Redesigning a minibinder against a Bacteroidota pentapeptide repeat protein

The starting design was a 93-residue minibinder, and its target was a pentapeptide repeat-containing protein from Bacteroidota.

Target sequence: MTSIYDTGFRNAAFKNCKILGVDFTRCNKYMFSFSFDNCIMDYCTFYGTKLKKTKFLQCSLKEVDFSETDLTSALFTKSDLTGAVFSKTLLEKADFKSATNISIDPEFNTLKKAKFSAFQLEGLLLKYQLDIQYDN

Starting design: GKYYALVLPEPEDENTIRRALLTKKKAHYFEFKNGKVKEKIYTPKEALEKFKPIGLLRMSRKNYEEVLKNARKGRINPYANAEAITPEEFLKE

Here is the predicted structure of the unmutated complex.
Amino acid sequence: MTSIYDTGFRNAAFKNCKILGVDFTRCNKYMFSFSFDNCIMDYCTFYGTKLKKTKFLQCSLKEVDFSETDLTSALFTKSDLTGAVFSKTLLEKADFKSATNISIDPEFNTLKKAKFSAFQLEGLLLKYQLDIQYDN
Amino acid sequence: GKYYALVLPEPEDENTIRRALLTKKKAHYFEFKNGKVKEKIYTPKEALEKFKPIGLLRMSRKNYEEVLKNARKGRINPYANAEAITPEEFLKE
Repeated sequence: MTSIYDTGFRNAAFKNCKILGVDFTRCNKYMFSFSFDNCIMDYCTFYGTKLKKTKFLQCSLKEVDFSETDLTSALFTKSDLTGAVFSKTLLEKADFKSATNISIDPEFNTLKKAKFSAFQLEGLLLKYQLDIQYDN
Repeated sequence: GKYYALVLPEPEDENTIRRALLTKKKAHYFEFKNGKVKEKIYTPKEALEKFKPIGLLRMSRKNYEEVLKNARKGRINPYANAEAITPEEFLKE
């Protein structure tokens, strides 16, 4: 993997970085994607960007703004989404199976074929303030 | 020494990737297109004004040198072990 042309990479890749409160809204207008591995990205905004197939691997994404973001087929593997905002977000096939602390309103987001573990489903219902009791 | 990268907005040409690496004295700007790389040199002030980055990354010397070496060979490797700072913080350092 010696040249960008041969690999087809268009990624900006970050590994073990501290990226607090960065405004990415001027980025990713085309077919580019990002890759974030073990990054602390709290308080960033991706409002209105195209992040198809973007990988957030083992990231802290606390209070990140993903409103109006295209996250089709994005990965949130082992990432903490505490307080992350999803409003009018495209999440078709997005993978949340190992993400934590999701809060996503299905009425305002596109979730066709999005992947969840069963333990995360209450994160789709938080606005209803349900009194959820689990049987042992 | 102190070593930095610019986090740049995407260029208008979707087939072009840009990277910029800085010290307090010099900025190395790279464009990658069609398997080729071109390098231009700016002062840090010129680079900040021209490219209007969304942020800067403070980097280790090791990662800075690795990214610089790879860019000159037309290769893109990850930014590693870096911390985002504002242009204002950069100017104070």

The binder lay against the target's N-terminal region. Binder Y79, N81, A82 and A84 formed backbone hydrogen bonds along target A13 to K18, while binder Y79 and L57 packed on target F14. The binder loop from P9 to I17 met target R10 and the stretch from R26 to F32, and binder K52, P53 and I54 gathered around target R26.

All structures and binding outcomes here were computed, and none was measured. Each design was built on the running best and compared with it, and substitutions always refer to the binder.

Design 1. Y79Q replaced a loop tyrosine that packed on target F14 and paired its backbone with target A13 and K15. Modeling suggested that the binder lost much of its affinity, and no reliable pose emerged. Glutamine has the same backbone groups, so the likely cause was losing the aromatic ring against target F14.

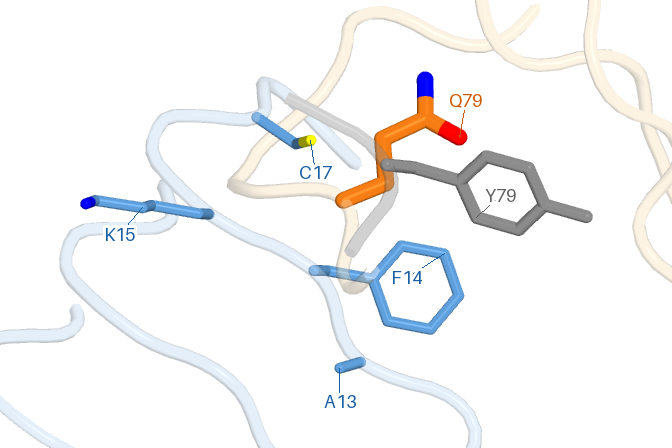
Y79Q laid onto the earlier pose near target A13, F14 and K15, with the old side chain gray, the new one orange and target residues blue. Dashes in these pictures mark polar contacts in a single prediction; only those that persist from model to model count as bonds in the text.

Design 2. P78A changed the neighboring proline, which rested on target A13. With it, the binder was predicted to grip about as well as before. Alanine kept that contact and also reached target K15, suggesting that proline's rigid ring was dispensable here. The starting design remained the running best.

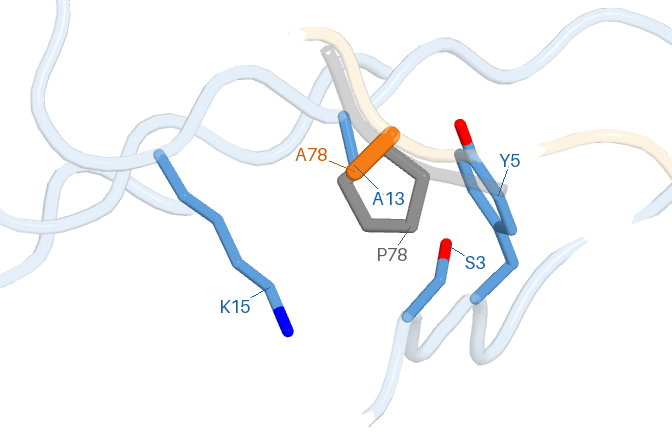
P78A with target Y5, A13 and K15.

Design 3. Y79F removed only the hydroxyl from the tyrosine on target F14. This left the predicted interaction about as strong, although the pose shifted. Phenylalanine kept the backbone bonds and packed on target A12 and F14. It was not adopted, but alongside Y79Q it suggested that the ring mattered and the hydroxyl did not.

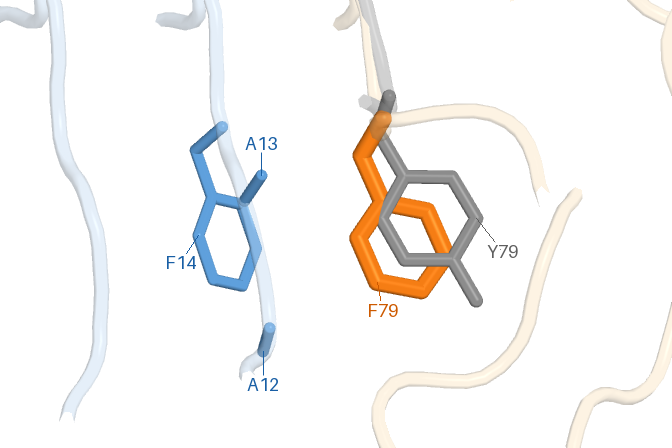
Y79F with target A12, A13 and F14.

Design 4. E12R reversed the charge of a loop residue whose backbone bonded to target Y30. Modeling suggested that the binder retained its affinity. Arginine bonded to the backbone of target K29 instead, and new contacts included a salt bridge between binder E14 and target R10. These brought no clear net gain, and E12 stayed.

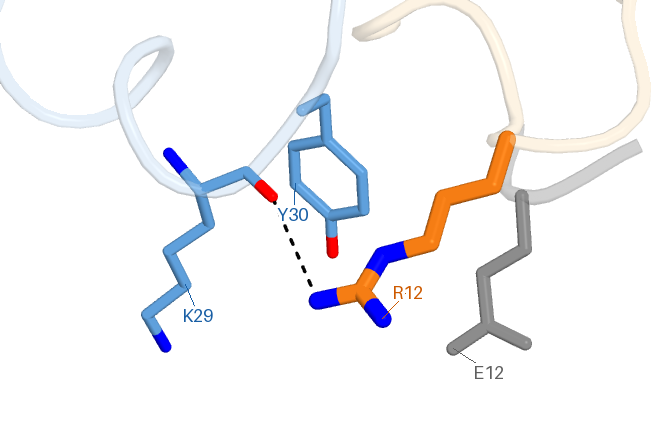
E12R near target K29 and Y30, with the old binder laid onto the new pose.

Design 5. A82K put a long, positive side chain on a loop residue that paired its backbone with target K18. The binder was predicted to grip far worse and had no trustworthy pose. Lysine may have crowded the closely paired backbones or been repelled by target K18.

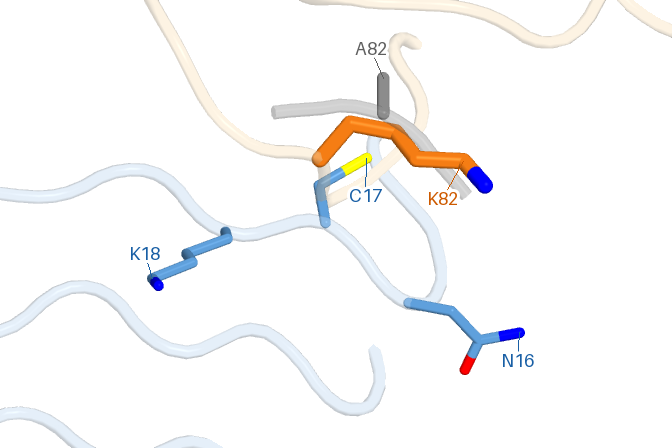
A82K laid onto the earlier pose near target N16, C17 and K18.

Design 6. A82G stripped the methyl group from the same alanine opposite target K18. This greatly weakened the predicted interaction, again leaving the pose uncertain. Bulk and charge therefore could not be the whole story at this position. Glycine's flexibility may have loosened a backbone that needed to hold its shape.

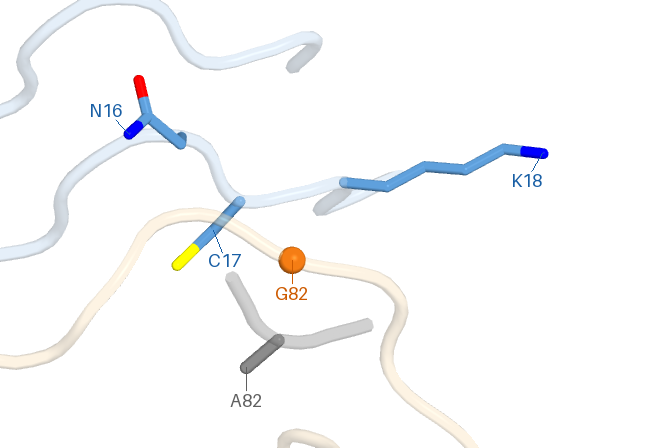
A82G laid onto the earlier pose near target N16, C17 and K18.

Design 7. A82P placed a rigid ring at that backbone link to target K18. Modeling suggested a large loss of affinity, with no dependable pose. Proline restricts backbone angles and lacks an amide hydrogen to donate. Alanine, which stayed, seemed to offer both small size and a backbone suited to pairing.

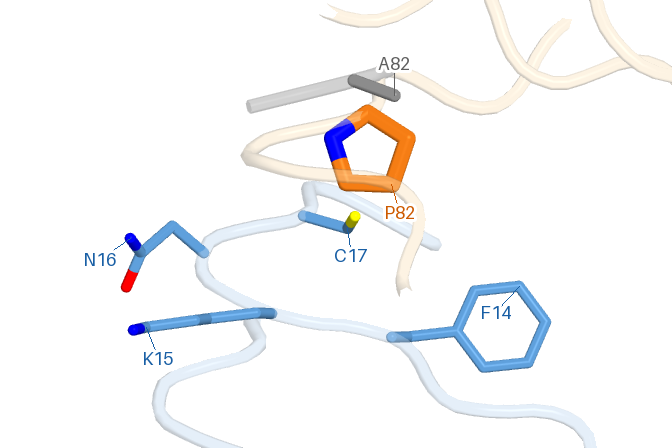
A82P laid onto the earlier pose near target K15, N16 and C17.

Design 8. A80E lengthened a loop residue that only grazed target K15 and C17. With it, the binder was predicted to grip better, and this became the running best. Glutamate packed on target K15. Its negative charge plausibly suited that lysine, although no salt bridge was seen.

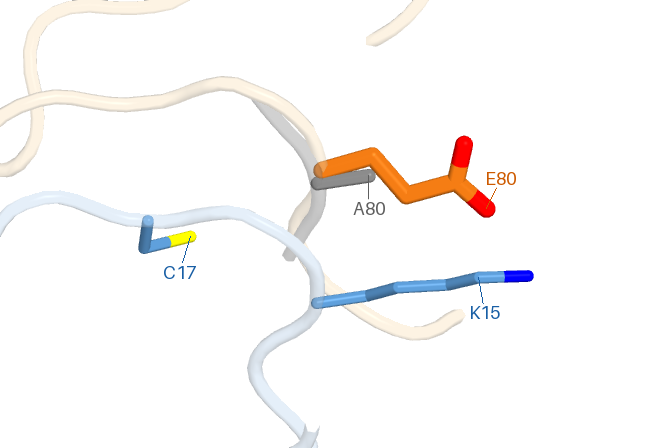
A80E with target K15 and C17.

Design 9. K36E reversed a charge on the binder's fourth strand, where the lysine had no lasting target contact. The predicted interaction was essentially unchanged. Glutamate made no steady contact either, so the position was probably too remote to matter, and K36 stayed.

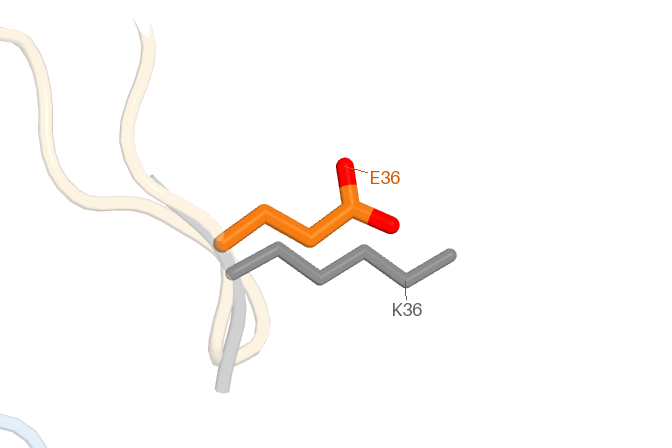
K36E, with no target residue close enough to be drawn.

Design 10. A84Q altered a residue in the binder's sixth strand that bonded to the backbone of target K18 and packed on target I19. Modeling suggested that the binder lost affinity, and alanine was kept. Glutamine preserved the backbone bond but traded target I19 for V22. A polar amide was probably a poor match for these hydrophobic residues.

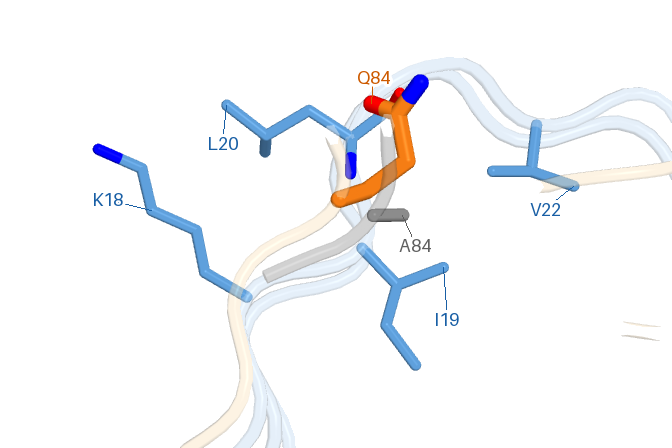
A84Q with target K18, I19 and V22.

Design 11. E12Y/I17W/N81H/A82W introduced four aromatic side chains. Binder E12 had bonded to target Y30, I17 now lay on target I4, and N81 and A82 paired with the backbone of target K15 and K18. The binder was predicted to grip far worse, without a credible pose. Earlier results at position 82 made A82W a suspect, but no substitution was isolated.

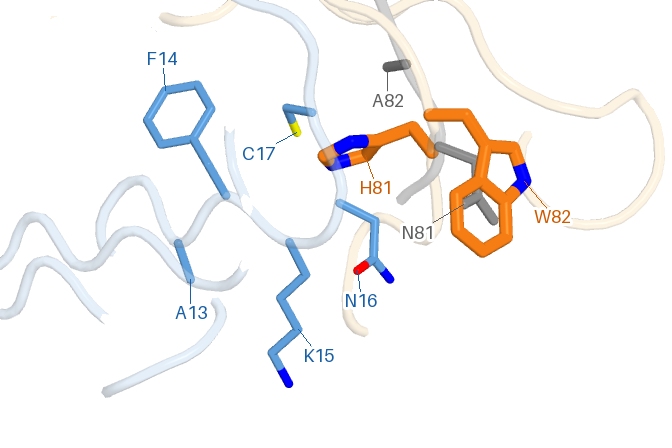
A82W and N81H near target F14, K15, N16 and C17.

Design 12. I17P replaced the loop isoleucine that packed on target I4. It strengthened the predicted interaction and joined A80E in the running best. Proline packed on target F9, and binder E10 gained contacts with target C27 and K29, although binder E14 lost its bond to target R10. Proline may have stiffened the loop in a useful shape while laying its ring against the aromatic side chain.

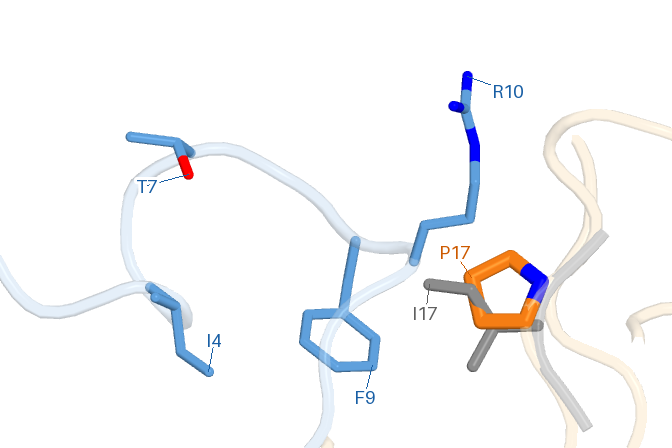
I17P with target I4, F9 and R10.

Design 13. E10D shortened a loop glutamate that bonded to the backbone of target N28, K29 and Y30 and packed on residues including target C27 and F32. Modeling suggested that affinity was retained. Aspartate kept those bonds and added backbone pairing with target R26, but lost target F32. Either acid appeared to fit, and the running best was unchanged.

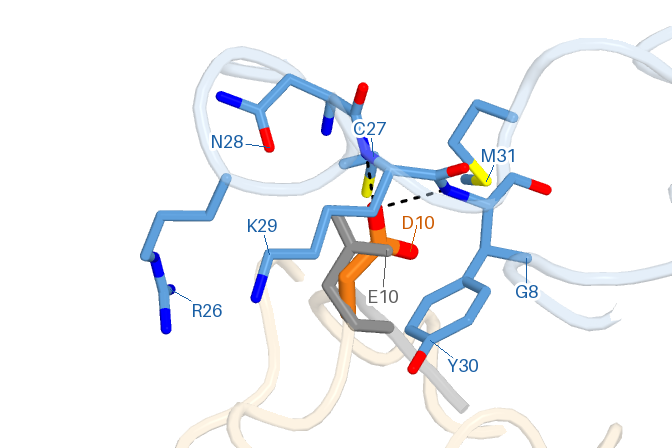
E10D with target R26, C27, N28, K29 and Y30.

Design 14. P11S/P17I/I76P changed three loop residues: P11 brushed target Y30, while P17 and I76 packed on target F9. The binder was predicted to grip far worse, and its pose shifted. Isoleucine at 17 touched target Y5, F9 and R10, proline at 76 met target N11, and binder P78 lost target A13 and K15. Undoing I17P probably contributed, though the other substitutions may share the blame.

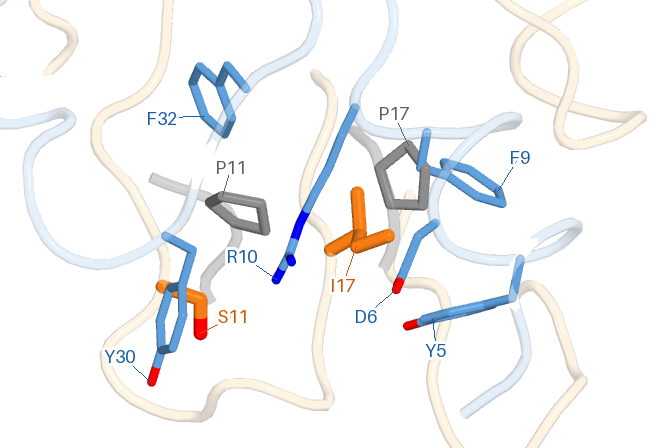
P17I and P11S near target Y5, F9, R10 and Y30.

Design 15. E10D/I76Q/A84M changed the acid beside target C27 to Y30, the isoleucine on target F9 and the alanine on target I19. The trio strengthened the predicted interaction and was carried forward. Binder D10 paired with target R26, and Q76 kept target F9 while bonding to the backbone of target N11. Binder M84 covered both target I19 and V22, a hydrophobic match that glutamine had lacked. Since E10D alone had been neutral, the gain probably involved the other two, separately or in combination.

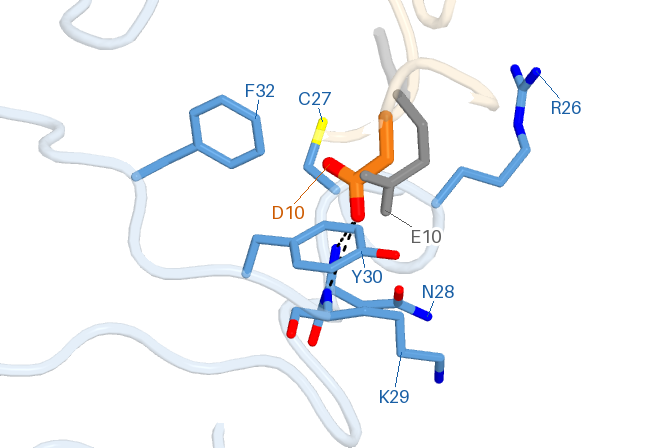
E10D with target R26, C27, N28, K29 and Y30.

Design 16. Y64F removed a hydroxyl in the binder's second helix, from a residue with no stable target contact. Modeling suggested that the binder retained its affinity. Phenylalanine also stayed clear of the interface, and a new contact between binder R75 and target D6 brought no evident benefit. Y64 was kept.

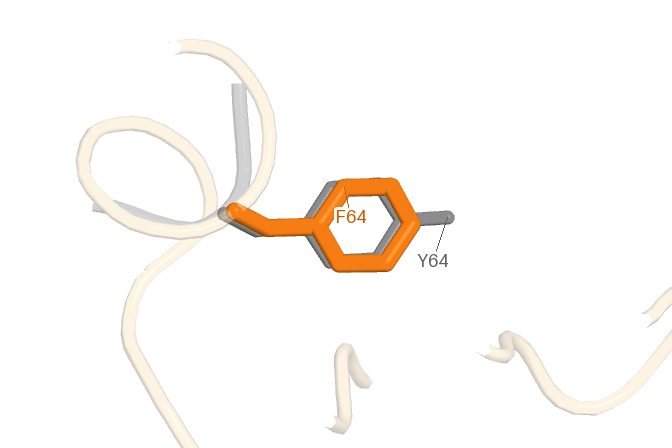
Y64F, with no target residue near enough to be shown.

Design 17. F32Y/A82L/E83K changed binder F32, a strand residue on target T7 and F9, along with A82 and E83, which both met target K18. The binder was predicted to grip far worse. Binder Y32 moved to target I4, P17 lost target F9 and R10, and L82 and K83 still met target K18. Lost packing on target F9, bulk at 82 and a positive charge beside target K18 were all plausible causes.

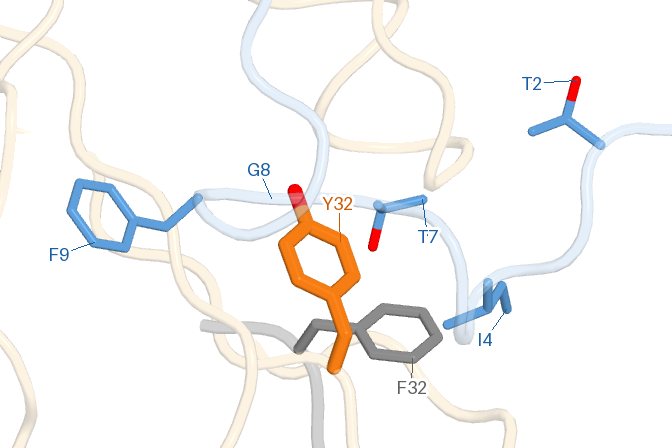
F32Y with target I4, T7, G8 and F9.

Design 18. T16V/L21V/F32L/N77A changed binder F32, still on target T7 and F9, and three residues without steady target contacts. The set strengthened the predicted interaction and became the running best. Binder L32 packed on target G8 and F9, A77 and P78 met target Y5, and Q76 paired its backbone with target D6. Neither valine made steady contact. A closer fit to the target's N-terminal loop may explain the gain, but no single substitution could be credited.

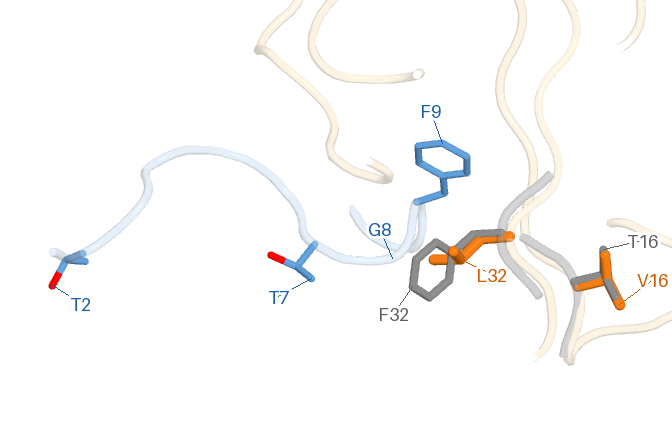
F32L and T16V near target T7, G8 and F9.

Design 19. P11T/P53F/L57K/M84L changed P11 on target F32, P53 with its backbone bond to target R26, L57 on target F14, and M84 on target I19 and V22. Modeling suggested a large loss of affinity, and no convincing pose was found. Placing a charged lysine against target F14 was one plausible cause, though its effect could not be separated from the rest.

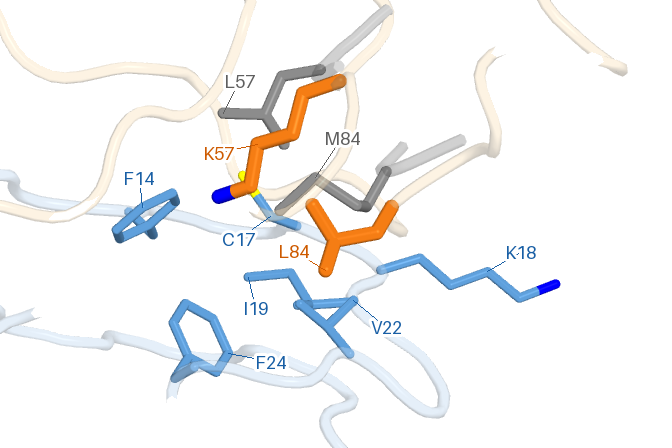
M84L and L57K laid onto the earlier pose near target F14, K18, I19 and V22.

The best design overall was design 18, which carried E10D/T16V/I17P/L21V/F32L/I76Q/N77A/A80E/A84M. Its interface was modeled with confidence, and it was predicted to bind far better than the starting design.

Final design: GKYYALVLPDPEDENVPRRAVLTKKKAHYFELKNGKVKEKIYTPKEALEKFKPIGLLRMSRKNYEEVLKNARKGRQAPYENAEMITPEEFLKE

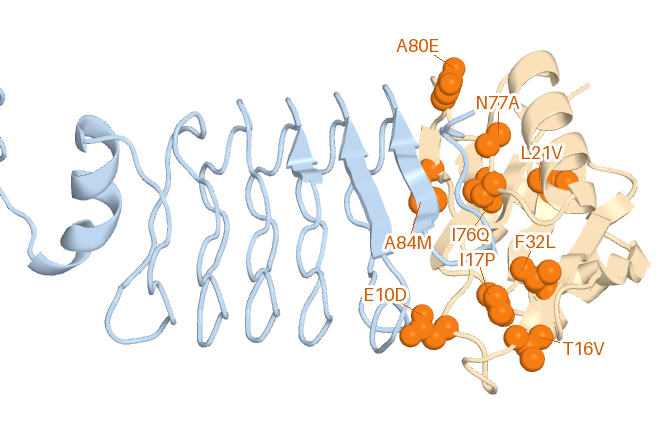
The final complex, with the target pale blue, the binder pale orange and side chains that differ from the start as orange spheres.

The predictions favored a binder that paired its backbone with target A13 to K18, using an aromatic ring at binder position 79 against target F14, glutamate at 80 beside target K15, and alanine at 82. Hydrophobic methionine at 84 appeared to suit target I19 and V22, although it was only tried alongside other substitutions.

Elsewhere, the predictions favored proline at binder position 17 on target F9 and accepted either acid at 10 against the backbone of target N28 and K29. Binder L32, Q76 and A77 lined the target's N-terminal loop in the best design, with their individual value unresolved. The substitutions to avoid were glutamine at 79 or 84 and, above all, replacements for A82, since every design that altered it was predicted to bind far worse.